# Side-chain swaps in a nanobody against nucleoside diphosphate kinase

The target is nucleoside diphosphate kinase from Candidatus Sneabacter namystus.

Target sequence: MQMEQTFSIIKPDGVKRNLIGKILSYFEDNGLKIVAIKICHVSEEQIRKLYIEHTEKAFFPEVLEFMKSAPVCMQILEGENSVLKNRSIMGDTDPKAAPKGTIRGDLASSIEANLVHGAATLADAQREISIFFPEWKNR

Starting nanobody, numbered sequentially along the chain: QVQLVESGGGLVQPGRSLRLSCAASGYTLSDLGMAWYRQAPGKQRELVASIVSPSLINYADSVKGRFTISRDNGKNTVYLQMNSLKPEDTAVYYCNVIGSEYWGQGTQVTVSS

The two are predicted to dock like this:
């Protein structure tokens, strides 16, 4: 049986603010199972692969510096419709537009420091898992 | 592909009611977080109501007590019941799967005497 899986990152701002546990509770309270989790520094190569469509944009150097600024917590989340469900739990990219009860609506400071990343599509989730969890084969 | 279609807008007098519907196709909404936004001419889009989970429903202060968001998963539809409408509620209303790029095309609500 193949339950849908998605990829999630708690970004450096979430880690630095000691919000890992709080953020993870949003996933579990909303029916997503955490099936893999790790804290690590991400390499520049991984960041470029993650944000492949943005690497030539003027803002990318700031994104790169931000993502390297501290460790991240990354997780594979599993559940029915997990790709869209994770994004609905995250809330809108702009915290001012994000509803209360979402991670960003409750906790985030700005568009640039918006706490979390979540894959936009199932294809993106599969690609991103392969970048950050290359050992993940059978789940 | 999620496709969202809003309906139920129109021209009404102040104090009257409208019920907006947001029907989804190509995807079962289930327990996804859903929200209604509105945008008046010359203004930024603003959050009106959200249903993040069955127990977590929020409203903008300007509509609290007058608007009610609800969902009917059997019809794959989210509703916005708008009571005691005011001219300030005039806007295009959009539904959205929270955090996603899936938006409806919008339905116009005009409240005018």
């Amino acid at each position: 049986m193949q339950m849908e899986q998605t990829f999630s990152i708690i970004k450096p701002d979430g880690v630095k603010r000691n919000l890992i546990g709080k953020i993870l509770s949003y996933f579990e309270d909303n029916g997503l199972k955490i099936v893999a989790i790790k804290i690590c520094h991400v390499s520049e190569e991984q960041i470029r692969k993650l944000y492949i469509e943005h690497t030539e944009k003027a803002f990318f150097p700031e994104v790169l510096e931000f993502m390297k600024s501290a460790p991240v917590c990354m997780q594979i989340l599993e559940g029915e419709n997990s790709v869209l469900k994770n994004r609905s739990i995250m809330g809108d990219t702009d915290p001012k537009a994000a509803p209360k009860g979402t991670i960003r609506g409750d906790l985030a400071s700005s568009i640039e420091a918006n706490l979390v990343h979540g894959a936009a599509t199932l294809a993106d989730a599969q690609r991103e898992i392969s970048i950050f969890f290359p050992e993940w084969k059978n789940r | 592909q999620v496709q969202l279609v809003e309906s139920g807008g129109g021209l009404v007098q102040p104090g009257r009611s409208l019920r907006l519907s947001c029907a989804a196709s190509g995807y079962t909404l289930s327990d996804l977080g859903m929200a209604w936004y509105r945008q008046a001419p010359g203004k930024q889009r603003e959050l009106v109501a959200s249903i993040v989970s069955p127990s977590l429903i929020n409203y903008a202060d300007s509509v609290k007590g007058r608007f009610t968001i609800s969902r009917d998963n059997g019809k794959n539809t989210v509703y916005l019941q708008m009571n005691s409408l005011k001219p300030e509620d005039t806007a295009v209303y959009y539904c959205n799967v929270i955090g996603s790029e899936y938006w409806g095309q919008g339905t116009q609500v005009t409240v005018s005497s």

All structures and binding effects here are computed rather than measured, and may be mistaken.

## 1. L56→N

Binder L56, in CDR2, rests against target G101. What happens when it becomes asparagine?

The mutant ranks better and becomes the parent sequence for the next swap. N56 keeps the contact and adds a hydrogen bond to the target's G101 backbone, which probably suits an amide better than a hydrocarbon. Elsewhere, binder S53 gains a hydrogen bond to target N30, while CDR3 loses backbone bonds to target R87 and S88.

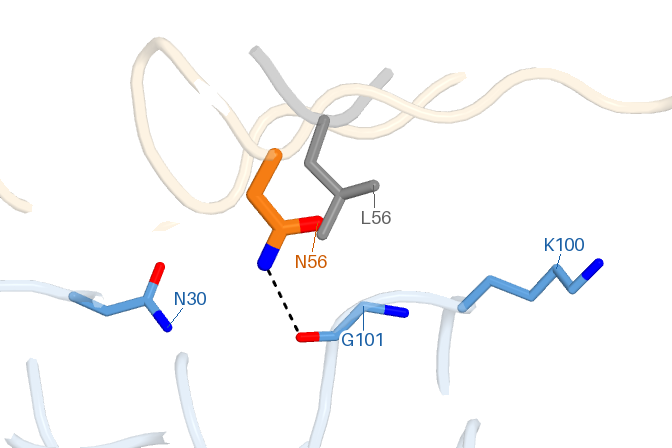
L56→N near target N30, K100 and G101, with the old side chain gray, the new one orange and the target's residues blue. Here and below, any dashes link polar atoms that lie close in one sampled model; the description keeps to bonds found in a majority of the models.

## 2. G99→A

In CDR3, the backbone of binder G99 hydrogen-bonds to target D92. How does alanine compare?

The modelled interface improves, and the swap is kept. In place of that bond, A99 nestles against target G91 and D92, suggesting that a methyl group fills a small space beside this loop.

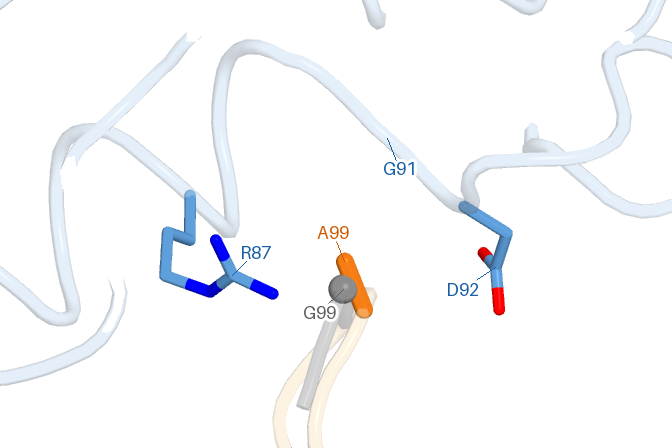
G99→A beside target R87, G91 and D92.

## 3. S53→N

Binder S53, in CDR2, both touches and hydrogen-bonds to target N30. What does asparagine do here?

It underperforms in silico and is dropped. N53 still bonds to target N30 but packs less, and binder V52 trades target N30 and I89 for G101. Binder D31 also slips off target K85. The larger side chain may unsettle nearby packing.

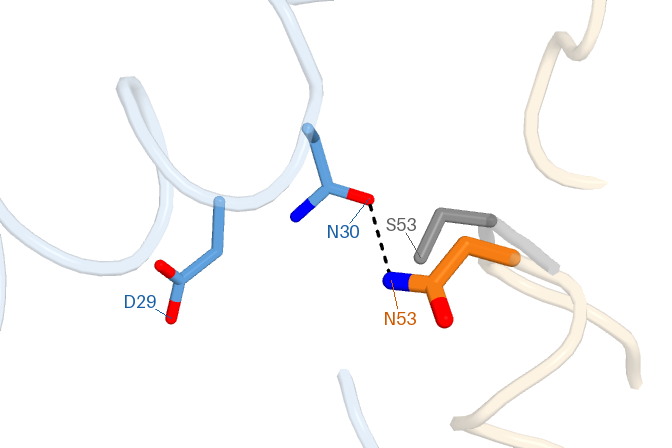
S53→N with target D29 and N30.

## 4. Y27→R and S53→T

Binder Y27, in CDR1, lies against target N81 and L84 and hydrogen-bonds to N81, while binder S53 bonds to target N30. What if they become arginine and threonine?

The mutant is far inferior by the score, so the parent sequence stands. R27 retains only target L84, and T53 touches target N30 without bonding. A charge beside hydrophobic L84 or the missing bond to N30 could be responsible, but the pair does not separate them.

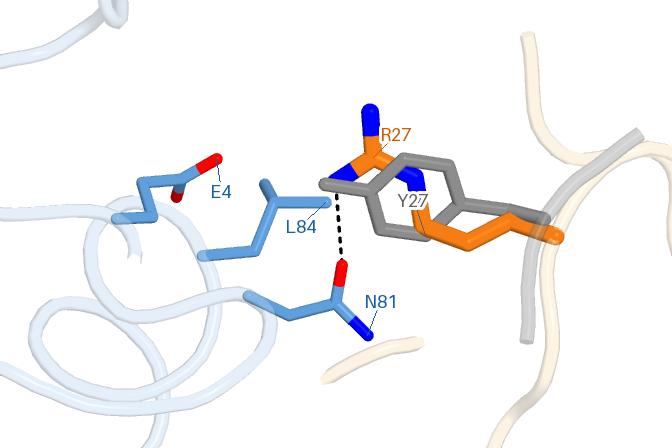
Y27→R near target E4, N81 and L84.

## 5. I98→L

Binder I98, in CDR3, contacts target S88 and P99. How does its isomer leucine fare?

It ranks far worse, and I98 stays. L98 reaches the same partners, and although binder D31 loses touch with target K85, the contacts do not explain so large a drop. The position of the side-chain branch may matter.

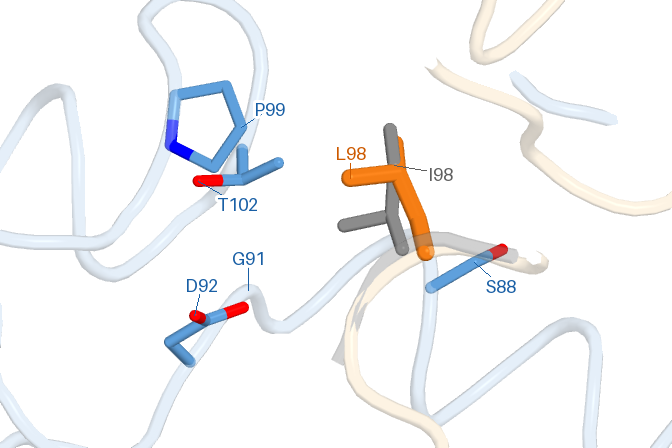
I98→L among target S88, G91, D92, P99 and T102.

## 6. G33→P and S53→N

The backbone of binder G33, in CDR1, hydrogen-bonds to target S88, and binder S53 bonds to target N30. What comes of pairing proline at 33 with asparagine at 53?

This mutant outperforms the parent sequence in silico, and both swaps carry forward. P33 sits against target S88, which now bonds to the backbone of binder I98. N53 keeps the bond to target N30, though binder N56 loses one to that residue. Since S53→N alone ranks worse, proline appears to drive the gain, perhaps by stiffening CDR1 against the target helix.

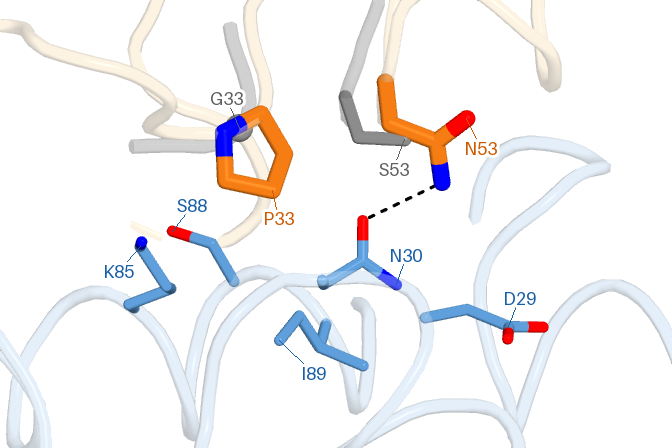
G33→P and S53→N with target D29, N30, K85, S88 and I89.

## 7. A99→K

Binder A99 lies against target G91 and D92. What is the effect of lysine?

The mutant is predicted to bind far more weakly and is discarded. K99 keeps both contacts and hydrogen-bonds to target T93, but brings its positive charge close to target R87 and R104. Repulsion, possibly with crowding, seems to outweigh the added contacts.

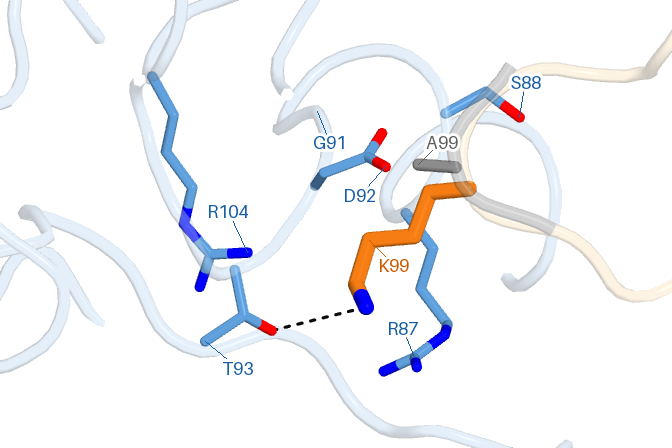
A99→K amid target R87, S88, G91, D92, T93 and R104.

## 8. N56→Y

Binder N56 hydrogen-bonds to the backbone of target G101. How does tyrosine do in its place?

The modelled interface deteriorates sharply, so N56 remains. The ring leans on target K100 and G101, but the hydrogen bond is gone. As with the original leucine, packing seems a poor substitute for a well-placed amide.

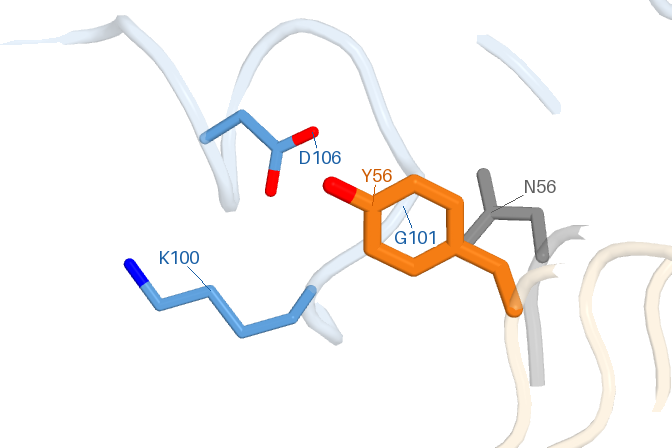
N56→Y beside target K100, G101 and D106.

## 9. D31→T and S50→K

Binder D31, in CDR1, now only grazes target K85, and binder S50, in CDR2, brushes target P99 and K100. What follows from threonine at 31 and lysine at 50?

The pair ranks far worse and is set aside. The nanobody cannot be placed reliably on the target, so no new contacts can be described. A long, positive side chain near target K100 is a plausible but unproven cause.

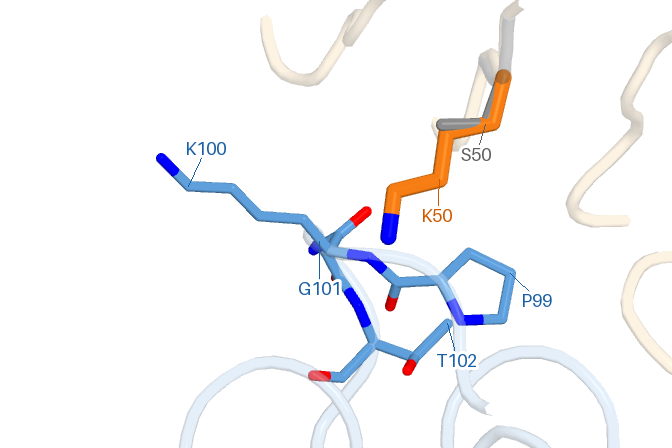
S50→K overlaid on the parent sequence's pose, with target P99, K100, G101 and T102.

## 10. S30→A and N58→D

Binder S30, in CDR1, hydrogen-bonds to target E80, and binder N58, in CDR2, to the backbone of target K100. What if they become alanine and aspartate?

The result is inferior by the score, and neither swap is kept. A30 has no lasting contact, while D58 touches target K100 without bonding. Alanine lacks serine's hydroxyl and aspartate lacks asparagine's hydrogen-bond donor, so either loss could matter.

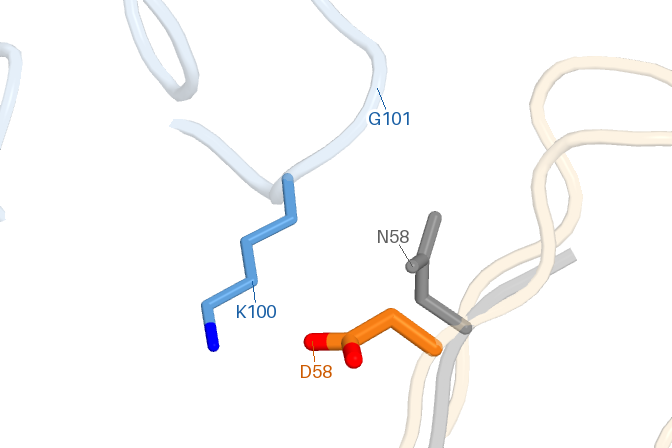
N58→D next to target K100 and G101.

## 11. V97→I

Binder V97, in CDR3, touches target L84. What does the larger isoleucine do?

The ranking is essentially unchanged, and the parent sequence keeps valine. I97 meets the same target leucine, and its extra carbon apparently finds nothing more to cover.

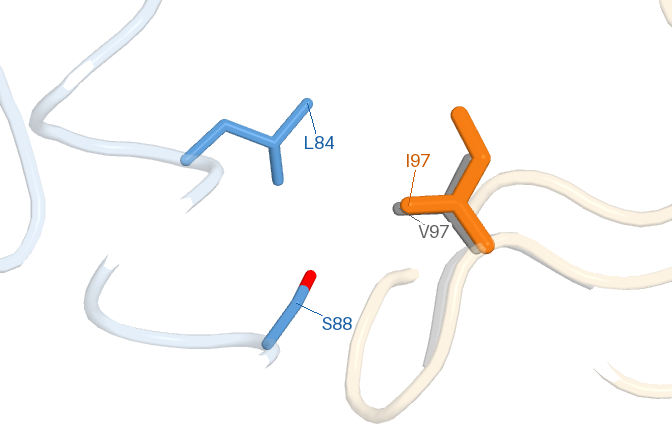
V97→I with target L84 and S88.

## 12. D31→E and V97→P

Binder D31 is just within reach of target K85, and binder V97 rests on target L84. How do glutamate at 31 and proline at 97 compare?

They underperform in silico and are not retained. E31 remains marginal, while P97 leaves target L84 and only skims target S88. Binder Y102 also loses L84. Uncovering that leucine may be the cost, although neither swap is tested alone.

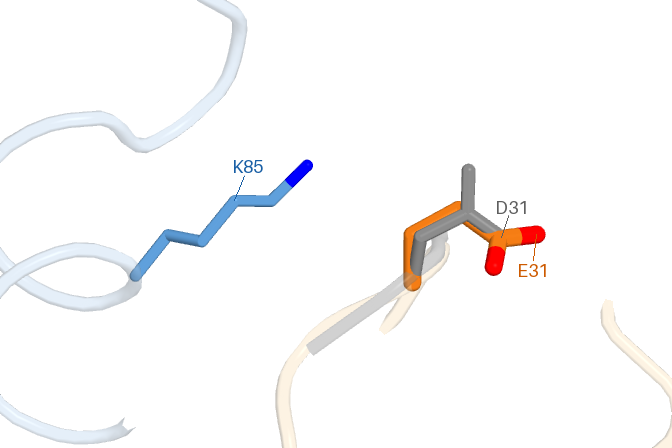
D31→E near target K85.

## 13. Y27→L

Binder Y27 still hydrogen-bonds to target N81 and lies against N81 and L84. What happens with leucine?

The mutant is superior by the score and becomes the parent sequence. L27 contacts only target L84, so the bond to N81 appears dispensable. Arginine in mutant 4 has the same sole partner, which hints that compact, nonpolar character is what helps here.

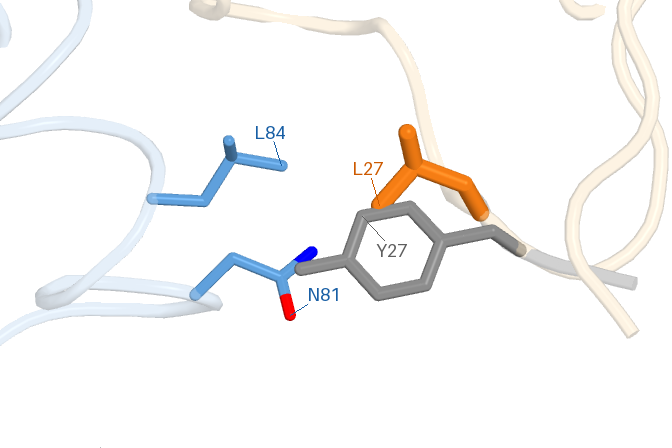
Y27→L beside target N81 and L84.

## 14. N58→Y and A99→Q

Binder N58 bonds to the backbone of target K100, and binder A99 sits against target G91 and D92. What do tyrosine at 58 and glutamine at 99 bring?

Predicted binding is much weaker, and the parent sequence is unchanged. Y58 touches target K100 without the bond. Q99 reaches target R87 and G91 and bonds to the backbone of target D92. The lost bond at 58, the added bulk at 99, or both may be responsible.

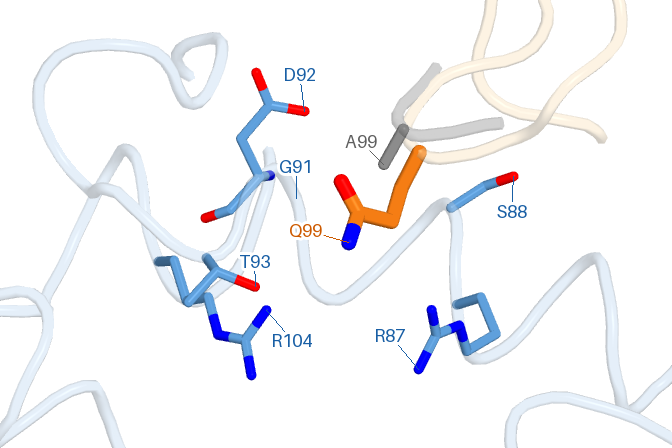
A99→Q among target R87, S88, G91, D92, T93 and R104.

## 15. D31→T

Binder D31 makes only glancing contact with target K85. What does threonine do on its own?

It ranks about level and is not adopted. T31 hydrogen-bonds to target K85, perhaps gaining little because water competes for the same groups. This neutrality points to S50→K as the likelier problem in mutant 9.

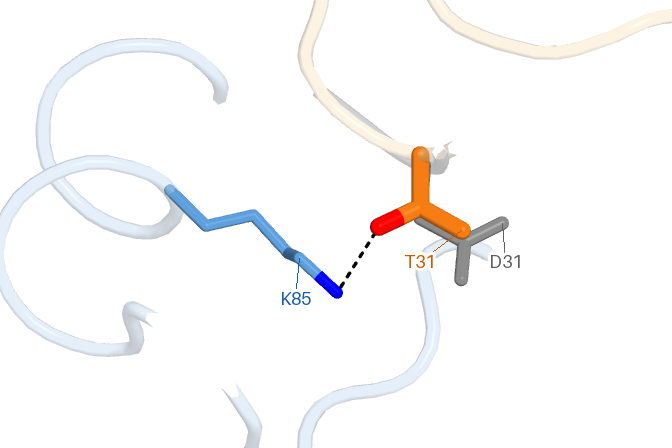
D31→T with target K85.

## 16. D31→T and V52→I

Binder D31 skims target K85, while binder V52, in CDR2, contacts target G101. What if threonine at 31 is joined by isoleucine at 52?

The modelled interface is about as good as before, and neither swap carries forward. T31 again bonds to target K85. I52 touches target G101 as binder N56 loses its packing there, so the larger side chain may merely redistribute contact.

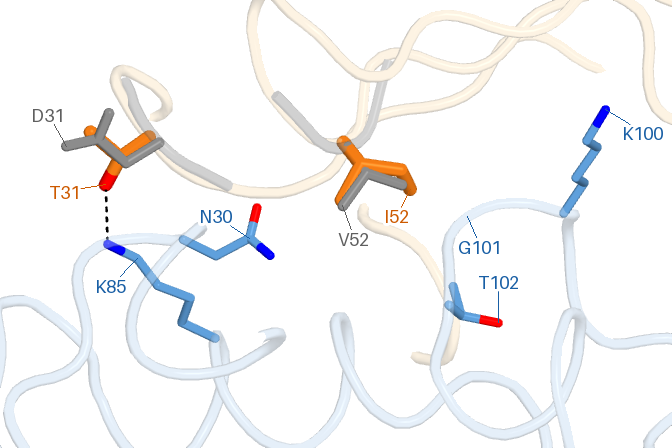
D31→T and V52→I with target N30, K85, K100, G101 and T102.

## 17. L32→Q and N56→Q

Binder L32, in CDR1, lies across target L84 and K85, and binder N56 bonds to the backbone of target G101. How does glutamine fare at both positions?

The mutant underperforms badly in silico and is dropped. Its placement is too uncertain to assign contacts. Putting a polar group on a hydrophobic patch and lengthening a well-placed amide could each contribute.

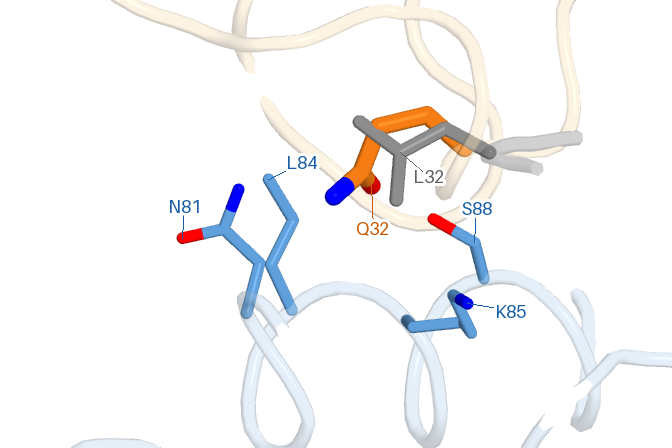
L32→Q overlaid on the parent sequence's pose, with target N81, L84, K85 and S88.

## 18. L32→F

With binder L32 resting on target L84 and K85, what does phenylalanine change?

The mutant ranks worse, and leucine stays. F32 keeps both partners and adds target N81, but binder V97 loses target L84. The ring may crowd the side chains that share this patch.

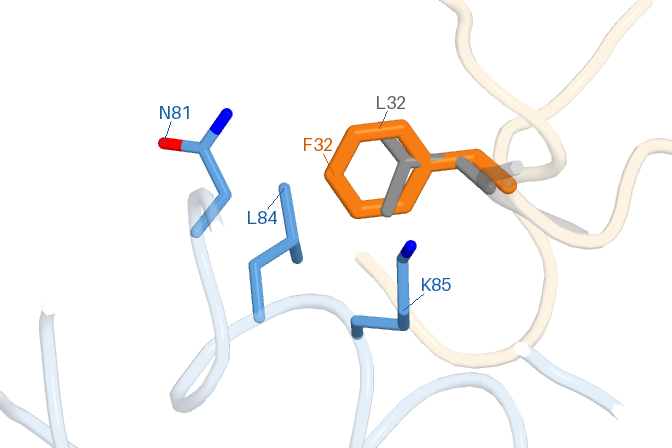
L32→F beside target N81, L84 and K85.

## The final design and the target's preferences

The best design is mutant 13, which carries Y27→L, G33→P, S53→N, L56→N and G99→A. It ranks far better than the starting nanobody, and its interface is predicted with confidence.

Final sequence: QVQLVESGGGLVQPGRSLRLSCAASGLTLSDLPMAWYRQAPGKQRELVASIVNPSNINYADSVKGRFTISRDNGKNTVYLQMNSLKPEDTAVYYCNVIASEYWGQGTQVTVSS

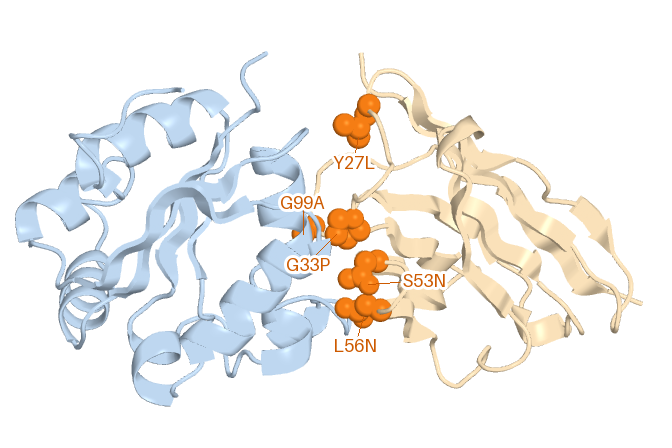
The whole final complex, with the target pale blue, the binder pale orange and side chains that differ from the start as orange spheres.

The predictions favor a nonpolar cluster around target L84, supplied by binder L27, L32, V97 and Y102, with leucine preferred to an aromatic ring at 27 and 32. At target S88 they favor binder P33, accompanied by a backbone hydrogen bond from binder I98. That isoleucine, strongly preferred to leucine, joins framework L47 in covering target P99. Beside target G91 and D92, a small alanine does best at binder 99.

In CDR2, the predictions favor asparagines at 56 and 58 that bond to the target backbone at G101 and K100. Binder N53 bonds to target N30 but is no improvement alone. Binder positions 31, 52 and 97 tolerate modest changes without benefit.

The modelled results argue against positive charge near target R87 and R104, and against giving up the amide bond at binder 56. More tentatively, since these swaps come in pairs, they disfavor arginine at binder 27, lysine at 50, proline at 97 and replacing the asparagine at 58.